# Shaping a nanobody against TonB

The starting design is a nanobody modelled against the energy transducer TonB from *Desulfonema ishimotonii*. All structures and binding effects here are computed estimates that only experiments could confirm.

Target sequence: MVEAPPSPLESIPSEFGVGDVDQVPEIVKKVEPMYPYRARRRNIHGEVVVRFLVSAAGHVERPSIVEARPGGVFEKSVLQAVRRWRFKPGYFKGKPVPTWVVLPIRFNLNG

Starting nanobody: QVQLVESGGGLVQAGGSLRLSCAASGRTVRYYDIAWFRQAPGKEREFVAAVLVNGNTKYADSVKGRFTISRDNAKNTVFLQMNSLKPEDTAVYYCAAVDPFVPSNLEESVDYWGQGTQVTVSS

Folding the sequences together gives this model.
Amino acid sequence: MVEAPPSPLESIPSEFGVGDVDQVPEIVKKVEPMYPYRARRRNIHGEVVVRFLVSAAGHVERPSIVEARPGGVFEKSVLQAVRRWRFKPGYFKGKPVPTWVVLPIRFNLNG
Amino acid sequence: QVQLVESGGGLVQAGGSLRLSCAASGRTVRYYDIAWFRQAPGKEREFVAAVLVNGNTKYADSVKGRFTISRDNAKNTVFLQMNSLKPEDTAVYYCAAVDPFVPSNLEESVDYWGQGTQVTVSS
Repeated sequence: MVEAPPSPLESIPSEFGVGDVDQVPEIVKKVEPMYPYRARRRNIHGEVVVRFLVSAAGHVERPSIVEARPGGVFEKSVLQAVRRWRFKPGYFKGKPVPTWVVLPIRFNLNG
Repeated sequence: QVQLVESGGGLVQAGGSLRLSCAASGRTVRYYDIAWFRQAPGKEREFVAAVLVNGNTKYADSVKGRFTISRDNAKNTVFLQMNSLKPEDTAVYYCAAVDPFVPSNLEESVDYWGQGTQVTVSS
């Protein structure tokens, strides 16, 4: 059996995914996205999956849309809302770390 | 419209095993904590087990060592393996999708509930 050489430059990532942390970020301040006026009038429902970095200080950075159904309707409202969210950060080995979050946000007039 | 669909329930003798499945239609389970709850006749619904988005698992004390929860994101499915079943495990079992970033495993923070599957354990 040939032993693989050790990896001498294993770096600690500067940013983590939720699967890499011991404790995921936790929302402490949530701003509801505004239901777009035209979508409300036309009874259009939908879902947006957004990703963003929760910094070690618990702030939302670099939000972007992963997917939206329907497209072109809810994305701006989501981006505007999540920038105002605040989190407890994610933790790795007891230390707060920047953590990427991906989450769906629903738009549903029936509840 | 999103639905969580439970399957795998049934009648089993004490000491036996069942494997419950929870599959989502219309959305992916990988973005949620997925939990199982159960409710016996005349009792409050109680937490059984959960698998979190980071892969960690949680169990009620009454099922630790006997039940195992697992997630298969490729199949968009969560499983509950129930071993060494007791008559006290008889209940309707509900799958639930929970926002992983809200501080709660409480029933009231569930985003979506399944319809439930009956598990009956005879002595």

Numbering is sequential along each chain, not by an antibody scheme. In the binder's CDR1 loop, Arg27 pairs with target Glu47, while Tyr31 and Tyr32 rest on target Pro104. CDR2 meets target Val18 and Val24. In CDR3, Phe101 lies on a hydrophobic patch, its backbone hydrogen-bonded to that of target Ile27. This design is the first lead, and every mutation is in the binder.

## Trial 1: Asn54Tyr and Tyr112Asn

Asn54 touches target Val24 and hydrogen-bonds to the backbone of target Asp22; Tyr112 hydrogen-bonds to target Arg106. Do these mutations tighten or loosen binding?

Result: Greatly loosened, by prediction. No reliable pose emerges, perhaps because both hydrogen bonds are disturbed.

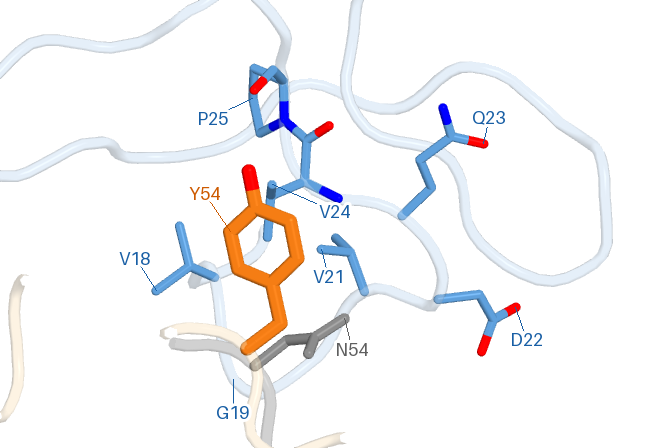
Asn54Tyr is overlaid on the earlier pose near target Asp22 and Val24, with the old side chain gray, the new orange and the target blue. The close-ups each come from a single predicted structure, whose polar contacts are dashed; only those that persist from model to model count as bonds in the text.

## Trial 2: Phe101Tyr and Tyr112Arg

Phe101 contacts target Val18, Val24, Pro25, Ile27, Val101 and Leu103; Tyr112 leans on target Arg106. Does this version improve on the current lead?

Result: Yes, predicted binding improves, and both mutations carry forward. Tyr101 keeps the same partners, while Arg112 has no lasting contact. Binder Gln1, Arg27 and Val53 gain contacts with target Glu47, Val49 and Val24, respectively. The binder may settle more snugly, but neither mutation can be credited alone.

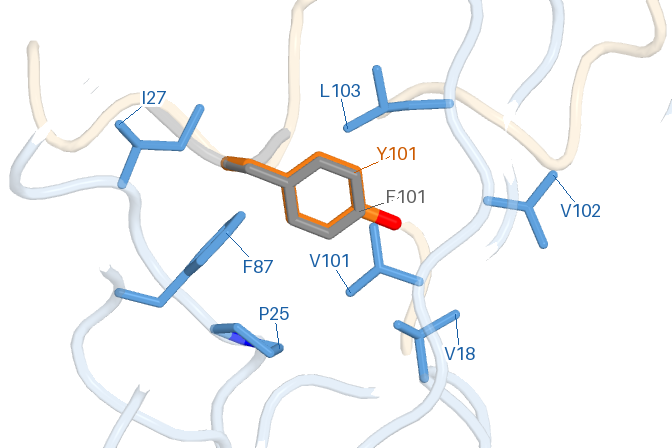
Phe101Tyr is shown among target Val18, Pro25, Ile27 and Leu103.

## Trial 3: Asn56Ser and Tyr101Phe

Asn56 grazes target Asp22, and Tyr101 covers the hydrophobic patch. Imagine the current lead with only these two changed. How would its affinity compare?

Result: Lower predicted affinity. Ser56 makes no steady contact, and Phe101 lets go of target Pro25. The tyrosine hydroxyl may help position the ring, though Ser56 could also matter.

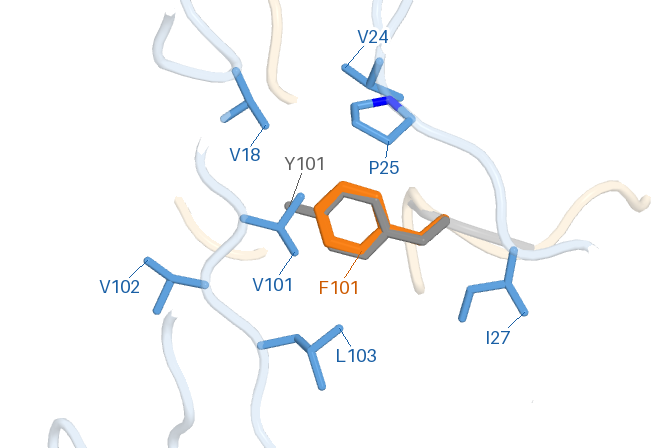
Tyr101Phe is shown with target Val18, Val24, Pro25 and Ile27.

## Trial 4: Tyr32Phe and Val53Thr

Tyr32 rests on target Pro104, and Val53 on target Val18 and Val24. Would this variant lose grip?

Result: Yes, its predicted grip loosens sharply, with no dependable pose. Removing the tyrosine hydroxyl or placing a polar group against two valines could be responsible.

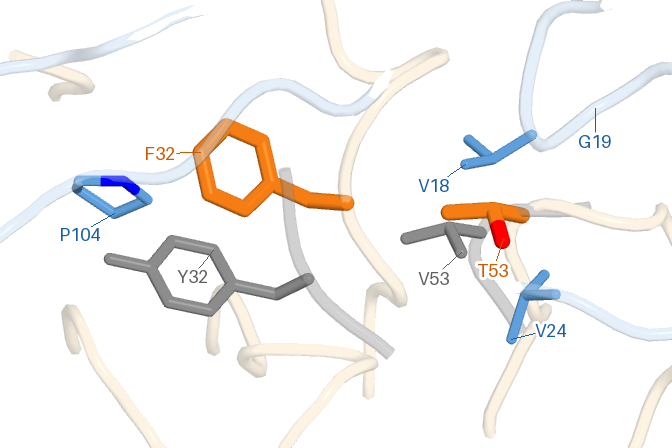
Val53Thr and Tyr32Phe are shown with target Val18, Val24 and Pro104.

## Trial 5: Tyr31Lys and Asp111Thr

Tyr31 lies against target Val49, Val102 and Pro104; Asp111 forms a salt bridge with target Arg106. Say whether these mutations hurt or help.

Result: They hurt predicted binding badly, leaving the binder's placement uncertain. Lysine probably suits the nonpolar surface poorly, and threonine cannot form the salt bridge.

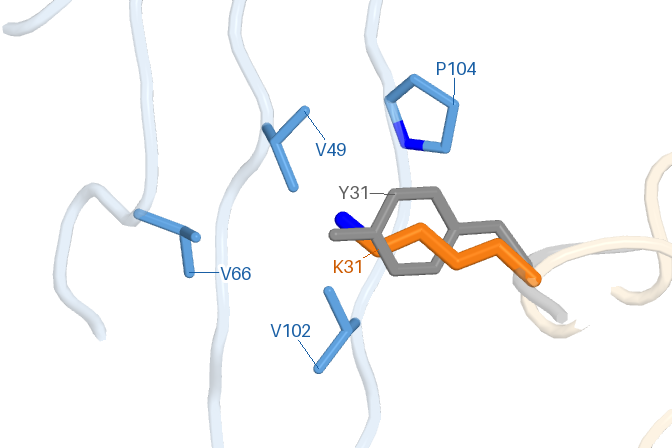
Tyr31Lys is overlaid on the earlier pose beside target Val49, Val102 and Pro104.

## Trial 6: Tyr31Phe and Asn54Asp

Tyr31 covers the surface around target Val49; Asn54 hydrogen-bonds to the backbones of target Val21 and Asp22. How does this variant fare against the current lead?

Result: It is predicted to fare far worse, with no convincing pose. Aspartate cannot donate hydrogen bonds as asparagine does and may repel target Asp22. The missing tyrosine hydroxyl could also contribute.

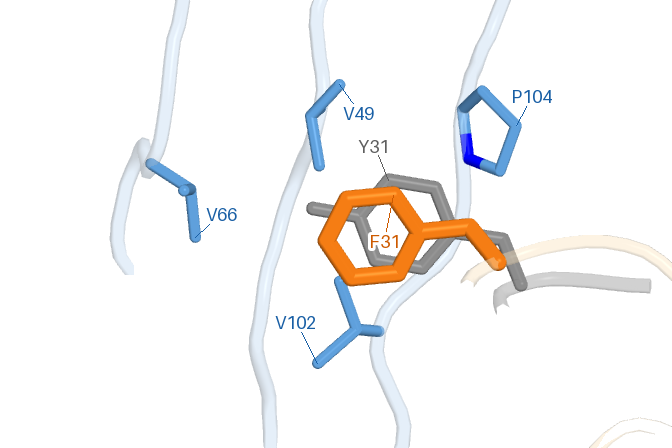
Tyr31Phe is shown with target Val49, Val66, Val102 and Pro104.

## Trial 7: Ile34Met and Pro103Leu

Ile34 has no regular target partner, and Pro103 sits against target Glu26. With these mutations, is binding tightened or loosened?

Result: Tightened, by prediction, so this becomes the current lead. Binder Met34 still has no partner, and binder Leu103 keeps the contact with target Glu26. Binder Thr28 now hydrogen-bonds to target Glu47 and touches target Val49, replacing contacts from binder Gln1 and Arg27. The mutated residues' contacts do not explain the gain, which may come indirectly through CDR1.

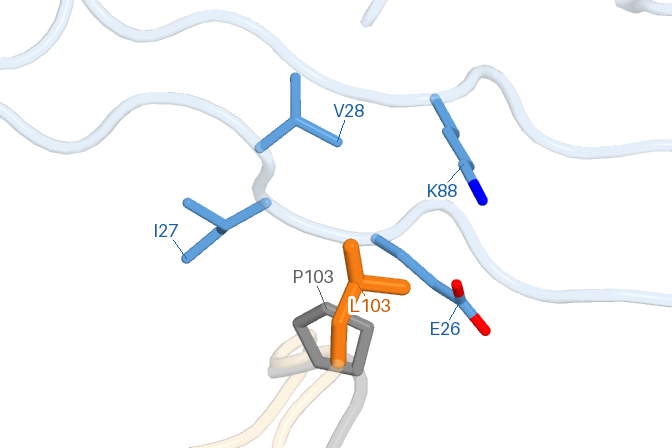
Pro103Leu is shown near target Glu26, Ile27, Val28 and Lys88.

## Trial 8: Thr28Ser and Val102Asp

Thr28 engages target Glu47 and Val49; binder Val102 only brushes target Ile27. Does this version bind better than the current lead?

Result: No, predicted binding declines. Neither new residue holds a contact. Despite new CDR1 hydrogen bonds to target Glu67 and Arg69, binder Arg27 approaches the like-charged target Arg106, to which binder Asp111 loses a backbone hydrogen bond. Threonine's methyl group may help seat CDR1.

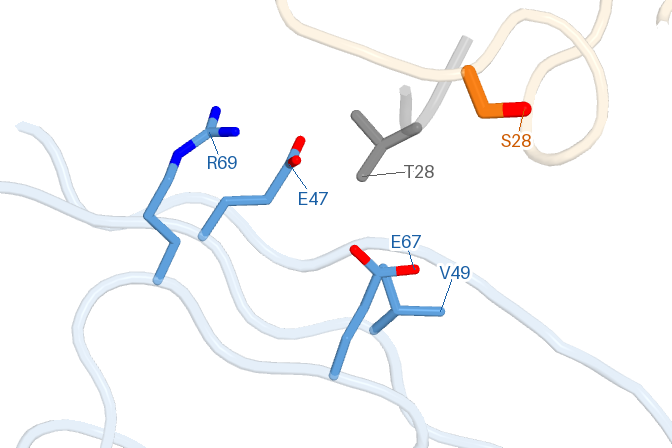
Thr28Ser is shown with target Glu47, Val49, Glu67 and Arg69.

## Trial 9: Tyr101Leu and Leu103Thr

Tyr101 spans the hydrophobic patch, and binder Leu103 touches target Glu26. With just these mutations, how would affinity compare?

Result: Much lower predicted affinity, without a trustworthy pose. Leucine probably covers less of the patch than a ring, although Thr103 may share the blame.

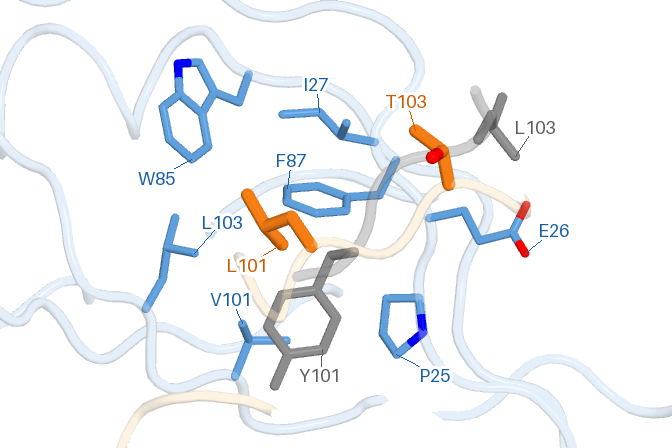
Tyr101Leu and Leu103Thr are shown near target Pro25, Glu26 and Ile27.

## Trial 10: Asp99Tyr and Tyr101Leu

Asp99 just reaches target Lys30, while Tyr101 occupies the patch beside target Ile27. Would this variant's grip weaken?

Result: Yes, its computed grip weakens greatly. Binder Leu101 keeps the backbone hydrogen bond but packs against only target Val24 and Val101. Tyr99 skims target Pro104 and Arg106. The pose shifts and binder Thr28 disengages, plausibly because the anchor is smaller or Tyr99 too bulky.

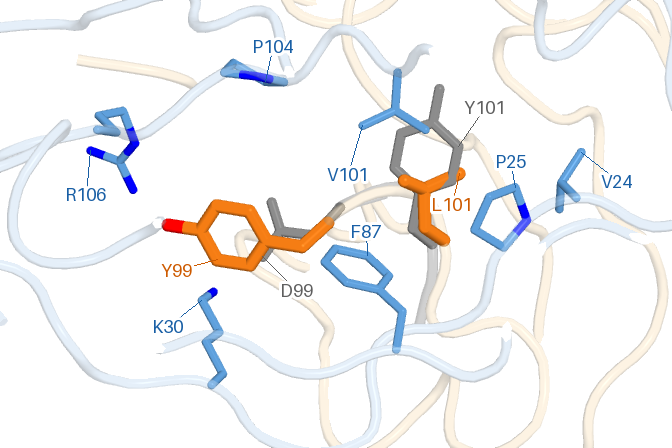
Tyr101Leu and Asp99Tyr are shown with target Val24, Lys30, Val101 and Arg106.

## Trial 11: Tyr101Phe and Asp111Glu

Tyr101's partners include target Pro25 and Ile27; Asp111 holds target Arg106 by a salt bridge and a backbone hydrogen bond. Do these mutations help or hurt?

Result: They hurt predicted binding severely. Phe101 keeps its backbone bond but stops packing against target Pro25 and Ile27, and Glu111 retains only the salt bridge. Binder Arg27 replaces Thr28 at target Glu47. Even conservative changes seem able to disturb this fit.

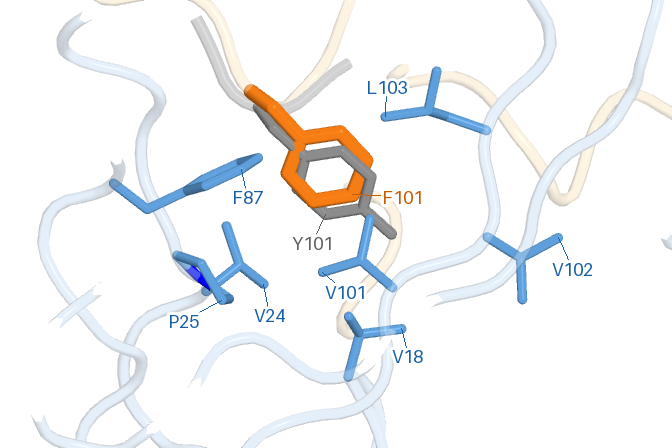
Tyr101Phe is shown among target Val18, Val24, Pro25 and Leu103.

## Trial 12: Tyr31Lys and Asn54Trp

Tyr31 meets target Val49, Val102 and Pro104; Asn54 now nestles against target Val18 and Val24. How does this variant fare?

Result: Far worse by prediction, with no settled pose. Charge on a nonpolar surface or crowding by tryptophan could explain it.

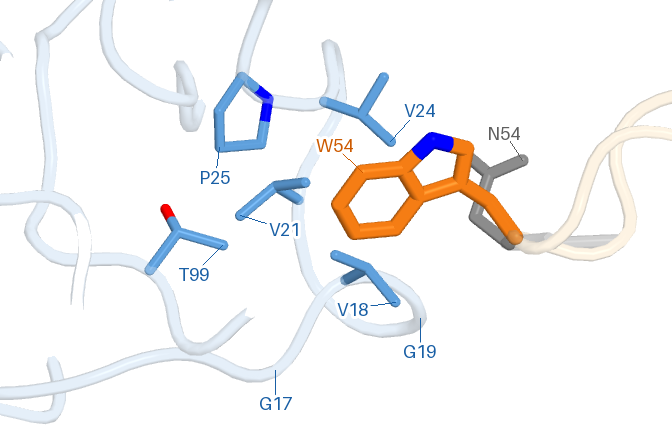
Asn54Trp is overlaid on the earlier pose near target Val18, Val21 and Val24.

## Trial 13: Tyr31Val and Asp99Glu

Tyr31 bridges target Val49, Val102 and Pro104; Asp99 hardly contacts target Lys30. Is binding tightened or loosened?

Result: Loosened, by prediction. Glu99 gains a salt bridge to target Lys30, but Val31 misses target Val49, and binder Thr28 yields target Glu47 to binder Gln1 and Arg27. The new polar contacts apparently do not repay the lost CDR1 packing.

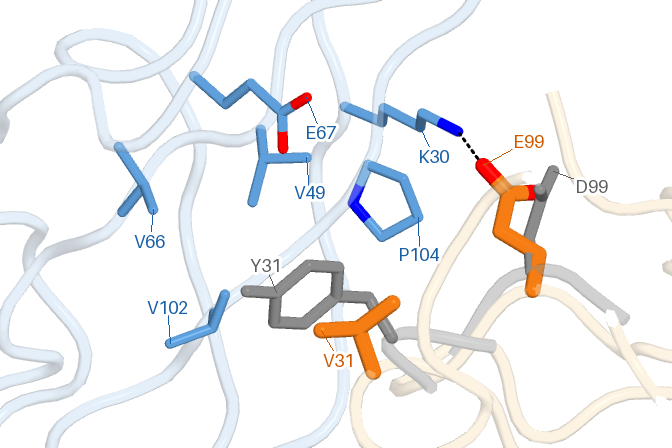
Tyr31Val and Asp99Glu are shown with target Lys30, Val49, Val102 and Pro104.

## Trial 14: Thr28Lys and Tyr32Met

In the current lead, Thr28 and Tyr32 both hydrogen-bond to target Glu47. Does this version improve binding?

Result: No, predicted binding declines steeply, and no pose is credible. Any attraction between lysine and target Glu47 seemingly fails to replace those bonds.

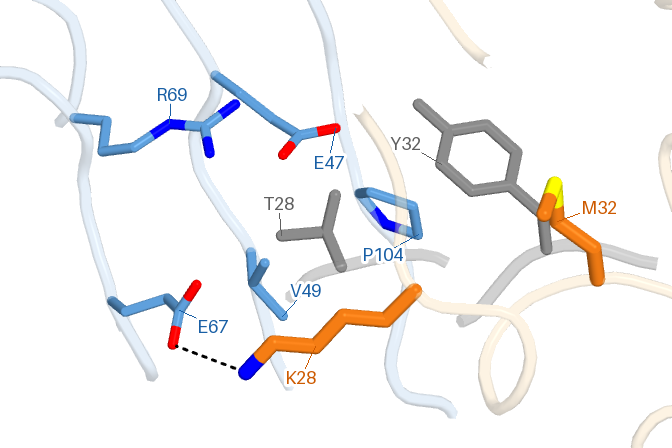
Thr28Lys and Tyr32Met are shown with target Glu47, Val49 and Pro104.

## Trial 15: Thr28His and Tyr32Met

Besides bonding to target Glu47, Thr28 touches target Val49 and Tyr32 touches target Pro104. How would this variant's affinity compare?

Result: Much lower predicted affinity. His28 hydrogen-bonds to target Glu47 and Glu67 and packs widely. Met32 keeps only target Pro104, which binder Tyr31 and Pro100 release. Losing that packing and the tyrosine's hydrogen bond may outweigh histidine's gains.

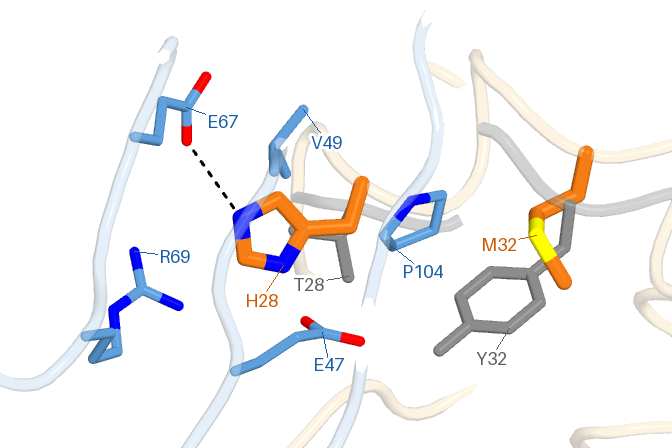
Thr28His and Tyr32Met are shown with target Glu47, Glu67 and Pro104.

## Trial 16: Tyr101Leu and Leu103Arg

Tyr101 fills the hydrophobic patch, and binder Leu103 rests on target Glu26. Would this variant lose grip?

Result: Yes, its modelled grip is far looser, with no reliable placement. Arginine might pair with target Glu26, but every variant carrying Tyr101Leu fares far worse, which points to the missing ring.

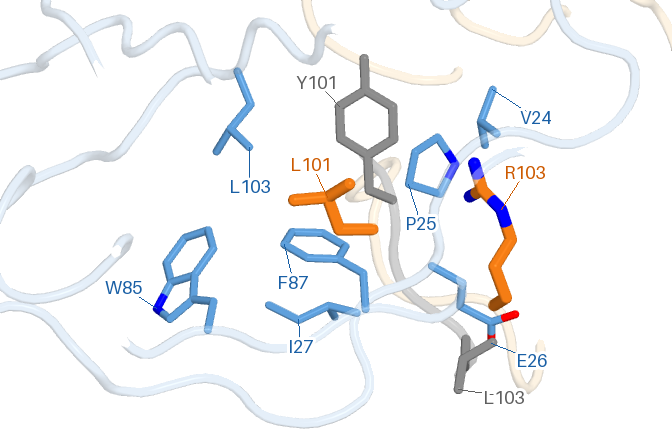
Tyr101Leu and Leu103Arg are shown near target Val24, Glu26 and Ile27.

## What this target wants

The best design comes from trial 7. It carries Ile34Met, Phe101Tyr, Pro103Leu and Tyr112Arg, has a confidently modelled interface, and is predicted to bind far better than the start.

Final nanobody: QVQLVESGGGLVQAGGSLRLSCAASGRTVRYYDMAWFRQAPGKEREFVAAVLVNGNTKYADSVKGRFTISRDNAKNTVFLQMNSLKPEDTAVYYCAAVDPYVLSNLEESVDRWGQGTQVTVSS

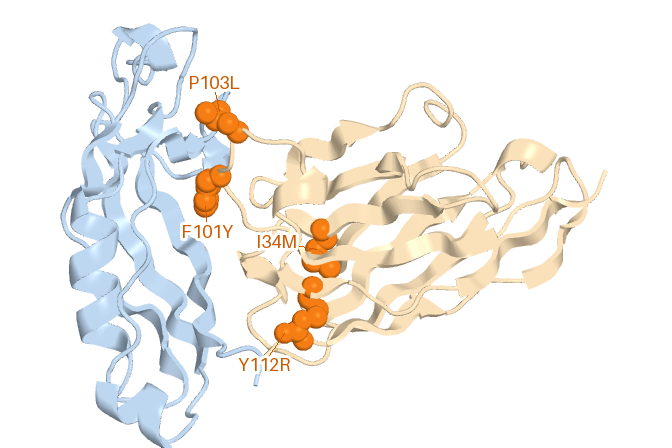
The final complex shows the target in pale blue, the binder in pale orange and the side chains that differ from the start as orange spheres.

The predictions favor tyrosine at binder position 101, covering the hydrophobic patch while its backbone pairs with target Ile27. In CDR1, they favor Tyr31 on the nonpolar surface around target Val49, with the hydroxyl-bearing Thr28 and Tyr32 at target Glu47. Compact, neutral Asn54 suits target Val18 and Val24, and short, acidic Asp111 suits target Arg106.

Mutations came in pairs, so individual preferences remain inferences. Binder Met34 and Leu103 are favored together, and binder Arg112, close to the like-charged target Arg106, may be merely tolerated.

The predictions discourage shrinking the interface tyrosines, putting charge on nonpolar surfaces, and trading established packing for extra polar contacts.